# Side-chain swaps in a nanobody designed against Prochlorococcus phosphofructokinase

The target was phosphofructokinase from Prochlorococcus, possibly a single domain of it: MKIVHLVISGLFAIMLWWQYPVLASEEIEFKTYMNSWNENIEKASRYLKEAEAEFKRGDELQGCVKQRQAAKYGIKGTESLIKAFEISESTSDLSNIQSGLDKWKELRDFC

The starting binder was a nanobody of 113 residues: QVQLQESGGGLVQAGGSLRLSCAASGNIDEIYPMGWYRQAPGKEREFVAAITTGGSTRYADSVKGRFTISRDNAKNTVYLQMNSLKPEDTAVYYCASLVNGYWGQGTQVTVSS

Structure prediction before any mutation:
């Protein structure tokens, strides 16, 4: 009776130990991807404003340079967001985020 | 187009609580997933909490167990309940619609010693 109880407790502790490194890694990765999204989206927004200003001045070459830079960062940020939500296993959210990624690629390819 | 409006910020003593709100208006069909970020003076804006379309939540390790993100779909509003506030929680708090990159203007939270 005591030996069986000790074995069950030991297996339970091993199972809990096995999970801790995985959970900590996923939590750190999620935060990292969410901060990466934030940083890249800010860059994308700044380059979009610059591209719009260049197009308004009639400088299509510089407008397209800035627009491709914006799309580069928009793609990178959105890919980070996809990875974050793959960790969360949020399938419906992944469909919406993928649509956002496709819009950045269209912006890149328009030029 | 989505507009996001934060409210509920203010001055509070350490150990106190605040509840932030983020009201969404406009074309709200795809406002989720939503997140809260914060920016302290002289620091980069950092992740605080997220809520998925299905209602699952995730938190930065520095706020886990003290902060709770929630939502009221009837009001198109996301909340951040902040308990056991610390001076290091002092920041401008922003809500964001993560798919489209829409941001609110921010609300100041100041936690005094």
């Amino acid at each position: 009776m005591k030996i069986v109880h000790l074995v069950i407790s030991g297996l339970f502790a091993i199972m809990l130990w096995w999970q801790y490194p995985v959970l900590a890694s996923e939590e750190i990765e999620f935060k990292t991807y969410m901060n990466s999204w934030n940083e890249n989206i800010e860059k994308a927004s700044r380059y979009l404003k610059e591209a719009e200003a260049e197009f308004k001045r009639g400088d299509e070459l510089q407008g397209c340079v800035k627009q491709r830079q914006a799309a580069k960062y928009g793609i990178k940020g959105t890919e980070s967001l996809i990875k974050a939500f793959e960790i969360s296993e949020s399938t419906s959210d992944l469909s919406n985020i993928q649509s956002g990624l496709d819009k950045w690629k269209e912006l890149r390819d328009f030029c | 187009q989505v507009q996001l409006q934060e409210s509920g910020g203010g001055l509070v003593q350490a150990g106190g609580s605040l509840r932030l709100s983020c009201a969404a208006s406009g074309n709200i069909d795809e406002i989720y997933p939503m997140g809260w970020y914060r920016q302290a003076p002289g620091k980069e804006r950092e992740f605080v909490a997220a809520i998925t379309t299905g209602g699952s939540t995730r938190y930065a390790d520095s706020v886990k167990g003290r902060f709770t993100i929630s939502r009221d779909n009837a009001k198109n509003t996301v909340y951040l309940q902040m308990n056991s506030l610390k001076p290091e929680d002092t920041a401008v708090y922003y809500c964001a619609s993560l798919v489209n990159g829409y941001w609110g203007q921010g609300t100041q939270v100041t936690v005094s010693s």

The site was mostly helical, with a hydrophobic patch of target Phe30, Met34, Trp37, Leu81 and Phe85 among polar residues such as Asn38, Glu42, Asp93 and Asn96. The nanobody met it with its framework and all three binding loops, CDR1 to CDR3. Residues are numbered sequentially along each chain, not by an antibody scheme.

All structures and binding outcomes here were computed, not measured. Each step made one or more swaps in the binder and was compared with the parent sequence, the best design up to that point.

1. Thr52Leu + Arg58Leu + Tyr59Asn, all in CDR2, came out far behind in the prediction. Leu52 added contact with target Asp93 and Leu58 with target Phe85, while position 59 still had no steady partner. Binder Phe47, Ala50 and Leu98 lost contact with target Lys31, Phe30 and Met34, respectively. The larger hydrophobic surface may have disturbed the neighboring fit.

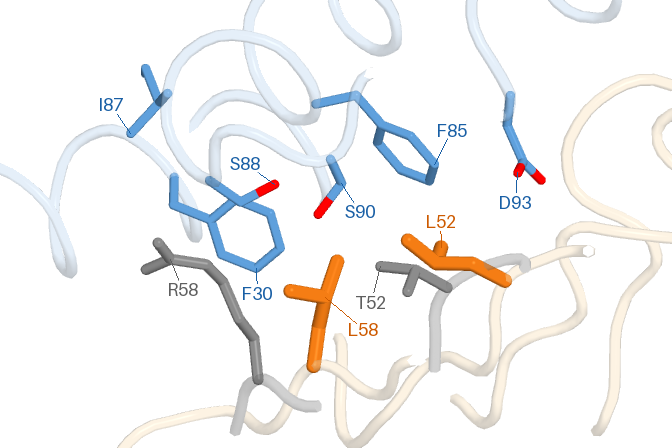
Arg58Leu and Thr52Leu near target Phe30, Phe85 and Asp93, with old side chains gray, new ones orange and target residues blue. The close-ups each come from a single predicted structure, whose polar contacts are dashed; the description keeps to bonds found in a majority of the models.

2. Tyr32Ile + Thr53Ala + Arg58Ser was predicted to impair binding greatly. Position 32 in CDR1 had no steady contact either way, and Ser58 still met target Phe30. Lacking a hydroxyl, Ala53 bonded to target Asp93 only through its backbone, and binder Pro33 lost that aspartate. The missing hydrogen bond plausibly mattered, though it was not tested alone.

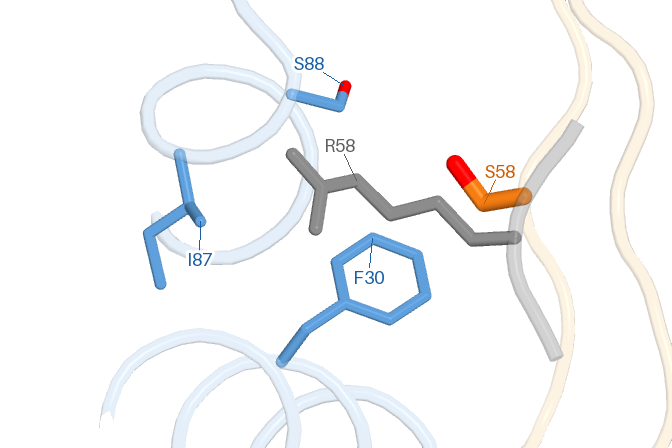
Arg58Ser beside target Phe30, Ile87 and Ser88.

3. Glu30Pro + Tyr59Leu + Leu98Phe left predicted binding about level, and the parent sequence was retained. Pro30 in CDR1 reached target Asn96, while Leu59 found no partner. In CDR3, Phe98 lay against target Met34, Trp37, Leu81 and Phe85 as leucine had, suggesting that this patch accepted either hydrophobic side chain.

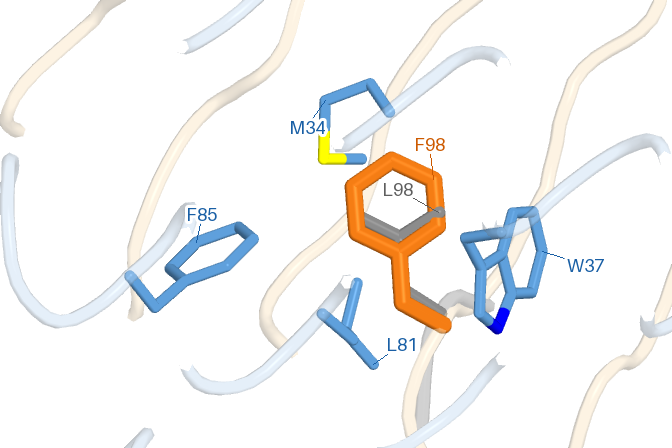
Leu98Phe among target Met34, Trp37, Leu81 and Phe85.

4. Pro33Lys fell far behind in the prediction. The CDR1 proline had rested against target Phe85 and Asp93, but the variant could not be placed reliably on the target. Although lysine might have paired with the aspartate, a long, charged chain was probably a poor substitute for a compact ring beside phenylalanine.

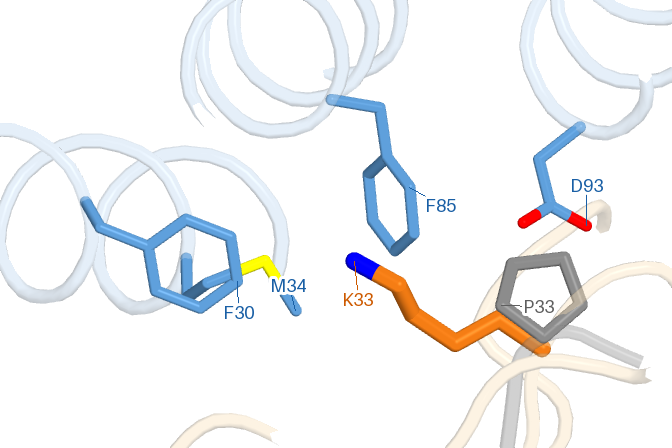
Pro33Lys overlaid on the parent pose, near target Phe85 and Asp93.

5. Gly101Ile was predicted to improve binding and was carried forward into the parent sequence. The CDR3 glycine had only grazed target Trp37, whereas isoleucine settled against both Trp37 and Ile41. A branched hydrocarbon side chain likely covered nonpolar surface that glycine had left exposed.

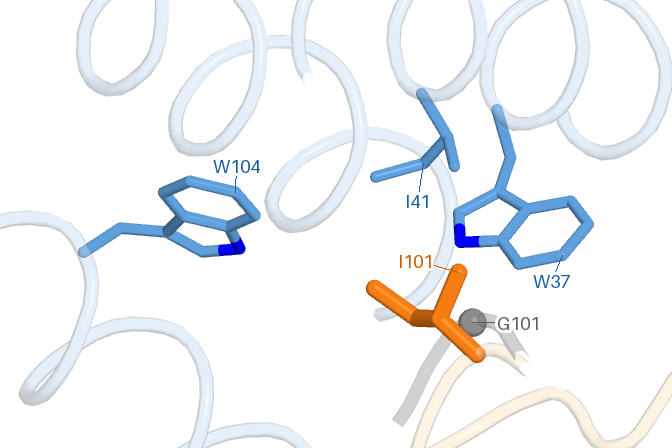
Gly101Ile beside target Trp37, Ile41 and Trp104.

6. Pro33Ile + Thr52Val + Leu98Ala greatly impaired predicted binding, leaving no dependable model of the complex. All three original residues had touched target Phe85. Losing the proline ring, the threonine hydroxyl and most of the leucine side chain together may have undone that packing, but their effects could not be separated.

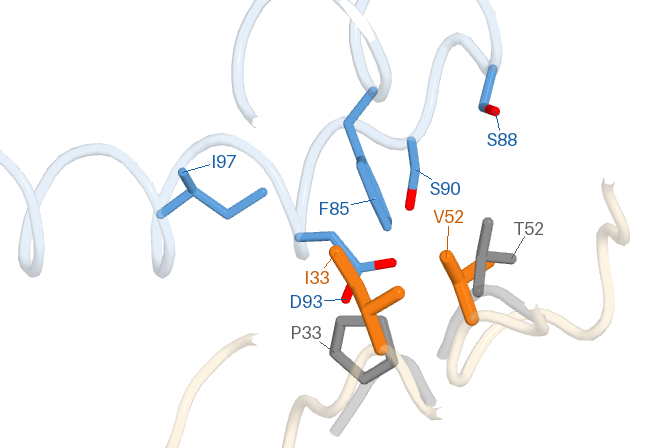
Thr52Val and Pro33Ile overlaid on the parent pose, near target Phe85, Ser90 and Asp93.

7. With Thr52Ile, the design came out far behind in the prediction. Isoleucine kept contact with target Phe85 but exchanged Ser90 for Asp93. Binder Asp61 lost its salt bridge to target Lys31 and approached the like-charged Glu27. A larger, wholly nonpolar group seemed ill suited to this polar edge of the patch.

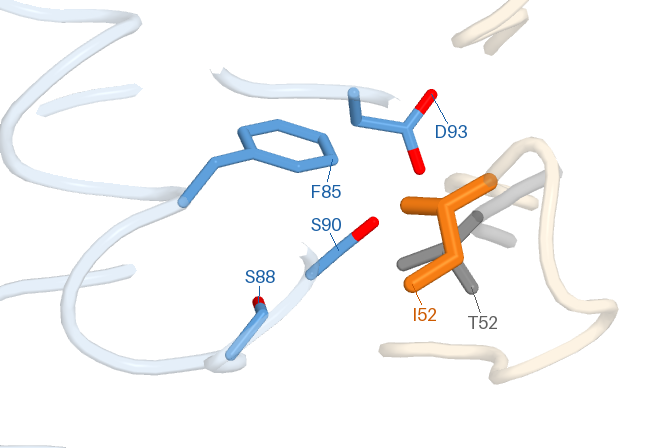
Thr52Ile near target Phe85, Ser90 and Asp93.

8. Pro33His was predicted to impair binding severely. Histidine touched target Asp93 but no longer Phe85, and the binder shifted, breaking the hydrogen bonds from its Thr53 to that aspartate. The larger, polar ring apparently could not seat CDR1 and the adjoining CDR2 as proline had.

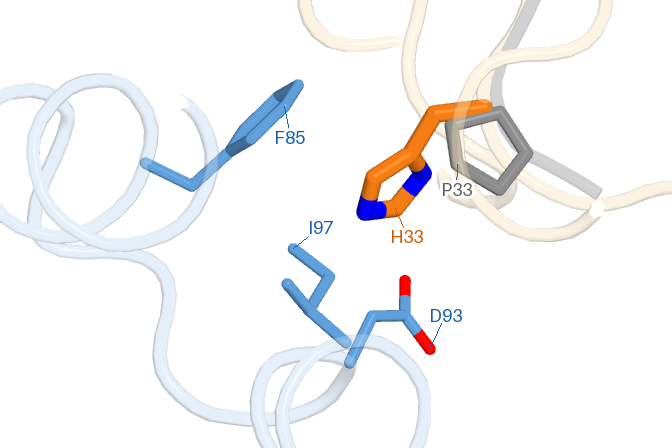
Pro33His near target Phe85, Asp93 and Ile97.

9. Arg58Ile came out far behind in the prediction, with no reliable placement. In the current parent sequence, arginine lay against target Phe30 and hydrogen-bonded to the backbone of target Ile87. Isoleucine's side chain could make no such bond, so this position may have needed reach and a polar tip.

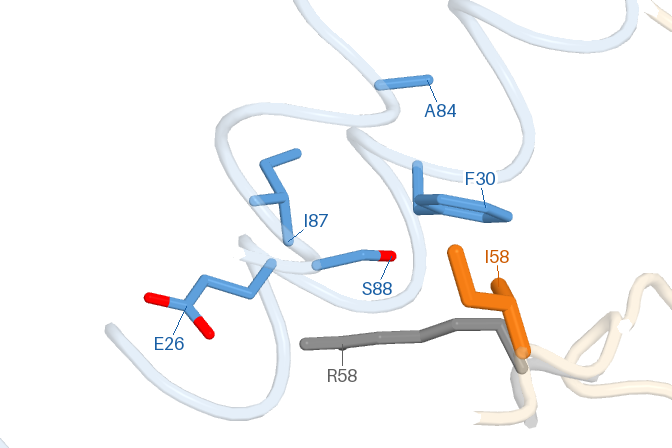
Arg58Ile overlaid on the parent pose, near target Phe30, Ile87 and Ser88.

10. Pro33Ala + Arg58Thr + Ile101Gly brought a large predicted impairment. Thr58 met target Phe30 and Phe85 and hydrogen-bonded to Ser88, but Ala33 and Gly101 scarcely reached the target. The binder shifted, and its framework Tyr37 lost target Met34 and Asn38. The new CDR2 contacts apparently could not offset these losses.

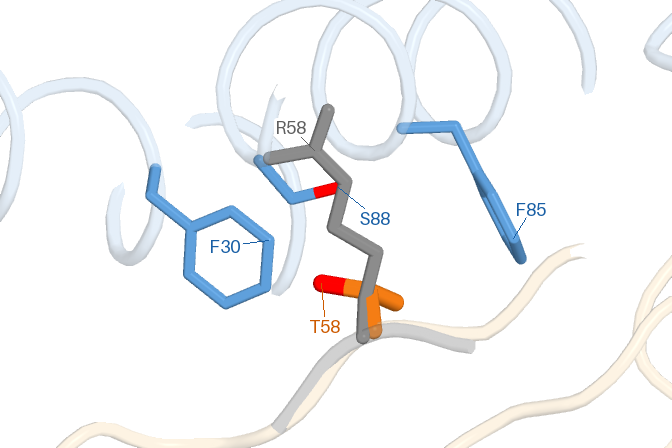
Arg58Thr near target Phe30, Phe85 and Ser88, with the old binder overlaid on the new pose.

11. Ala96Ile was predicted to impair binding markedly. This CDR3 position went from brushing target Trp37 to lying against it, yet framework Arg45 lost its hydrogen bonds to target Asn38, and binder Ala50 left target Phe30. The added bulk may have pried the framework away from the helix.

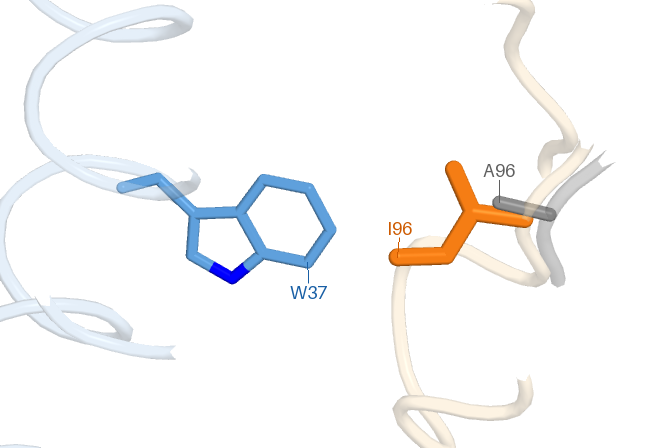
Ala96Ile beside target Trp37.

12. Thr52Gln ended far behind in the prediction. The binder adopted a different pose, in which Gln52 left target Phe85 and Ser90 for Phe55 and Phe110 and hydrogen-bonded to target Gln67. Together with step 7, this suggested that position 52 needed small size as well as polarity.

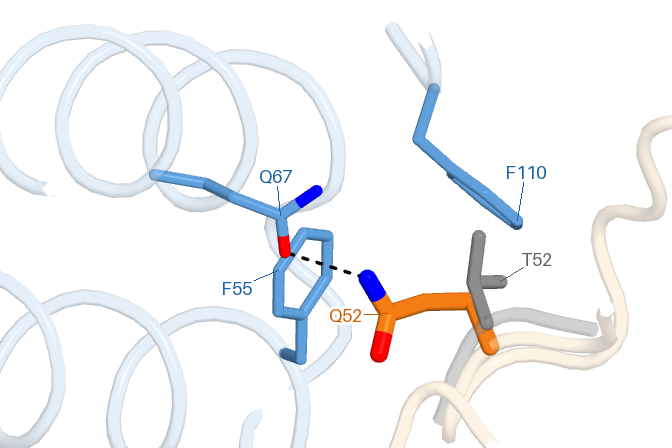
Thr52Gln near target Phe55, Gln67 and Phe110, with the old binder overlaid on the new pose.

13. Pro33Ala, this time alone, greatly impaired predicted binding. Alanine lost target Phe85 and Asp93 and only skimmed Ile97. The binder shifted and its Tyr37 again lost target Met34 and Asn38, so this swap could account for much of step 10. Since smaller and larger replacements both fell behind, proline's shape or backbone rigidity probably mattered.

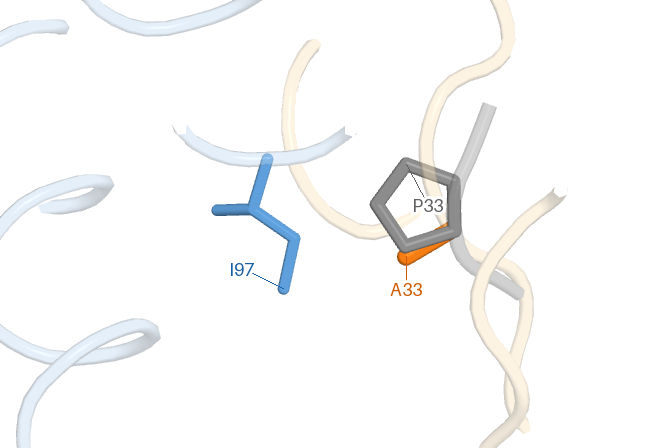
Pro33Ala near target Ile97, with the old binder overlaid on the new pose.

14. Pro33Met + Thr52Tyr + Ile101Phe came out far behind in the prediction, and the complex could not be modelled with confidence. The swaps enlarged two residues facing target Phe85 and one facing target Trp37 and Ile41. Crowding was plausible, but no single swap could be blamed.

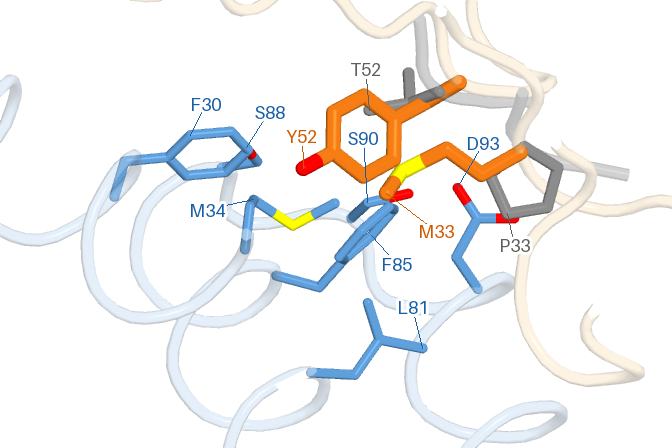
Thr52Tyr and Pro33Met overlaid on the parent pose, near target Phe85, Ser90 and Asp93.

15. Leu98Trp + Val99Ile + Ile101Ala was predicted to impair binding greatly and gave no trustworthy pose. Tryptophan may have overfilled the patch between target Met34 and Phe85, while alanine removed most of the side chain that had covered target Trp37 and Ile41. The effect of enlarging Val99, beside target Asn96, remained unknown.

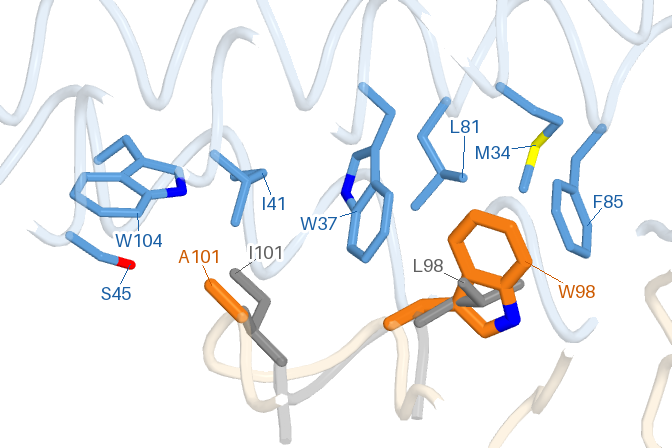
Leu98Trp and Ile101Ala overlaid on the parent pose, near target Met34, Trp37, Ile41 and Phe85.

16. Glu30Tyr + Thr53Ser + Arg58Gln came out ahead in the prediction and became the parent sequence. Tyr30 rested on target Asn96, which glutamate had hardly reached. Ser53 kept the hydrogen bonds to target Asp93 and also bonded to Ser92, as did binder Thr52. Gln58 gave up the bond to target Ile87 but lay against Phe30 and Ser88. A closer polar fit may have helped, although no swap was isolated.

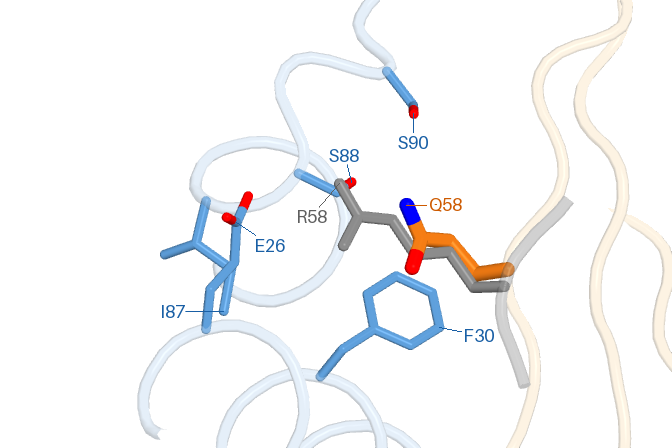
Arg58Gln near target Phe30, Ile87 and Ser88.

17. Thr52Tyr + Ser53Arg + Gly54Pro impaired predicted binding severely, and no convincing pose emerged. All three original CDR2 residues had hydrogen-bonded to target Ser92, with Ser53 also holding Asp93. Two bulky side chains and a proline, which lacks a backbone NH, probably could not preserve that close network.

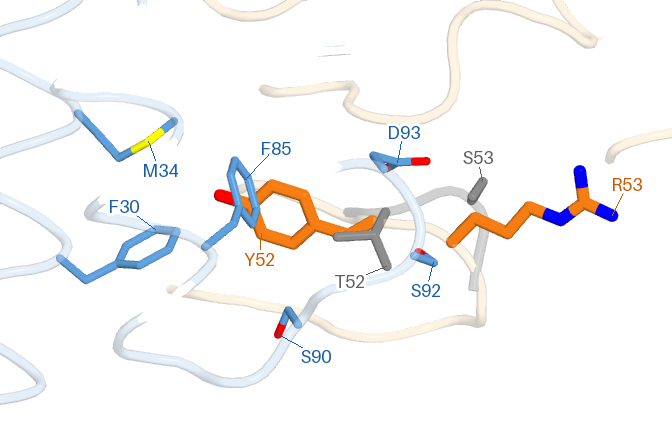
Thr52Tyr and Ser53Arg overlaid on the parent pose, near target Phe85, Ser92 and Asp93.

18. Val99Gly came out behind in the prediction. Valine had packed against target Asn96 and Ile97, whereas glycine only brushed Trp37 and Leu81. Hydrogen bonds from binder Tyr32, Ser53 and Leu98 to target Asn96, Ser92 and Trp37, respectively, also disappeared. The valine likely both filled space and steadied CDR3.

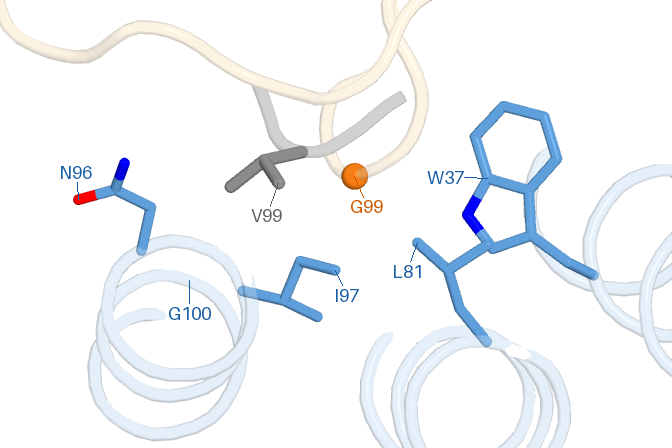
Val99Gly near target Trp37, Leu81, Asn96 and Ile97.

The best design overall came from step 16 and carried Glu30Tyr + Thr53Ser + Arg58Gln + Gly101Ile. It came out ahead of the start in the prediction, with a confidently modelled interface.

Its sequence was: QVQLQESGGGLVQAGGSLRLSCAASGNIDYIYPMGWYRQAPGKEREFVAAITSGGSTQYADSVKGRFTISRDNAKNTVYLQMNSLKPEDTAVYYCASLVNIYWGQGTQVTVSS

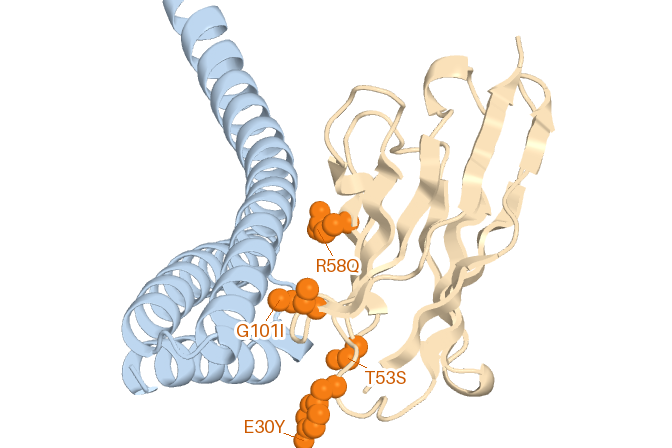
The final complex, with the target pale blue, the binder pale orange and side chains that differ from the start as orange spheres.

For this target, the predictions favored a snug hydrophobic center in the binder: proline at 33 against target Phe85, leucine or possibly phenylalanine at 98 by target Trp37 and Leu81, valine at 99 against target Ile97, and isoleucine at 101 against target Ile41. Near target Ser92 and Asp93, they favored small hydroxyl-bearing residues at binder positions 52 and 53, followed by glycine. Binder position 58 suited a long, polar side chain beside target Phe30, and Tyr30 covered target Asn96 in the best combination.

The framework residues Tyr37, Arg45, Phe47 and Trp103, never swapped, held the target helix from Phe30 to Glu42, and binder Lys64 paired with target Glu27. The predictions disfavored replacing the binder's Pro33, enlarging its Thr52 or Ala96, placing isoleucine at 58, or stripping the side chain from 99. Added contact was most promising where it left the surrounding packing and hydrogen bonds in place.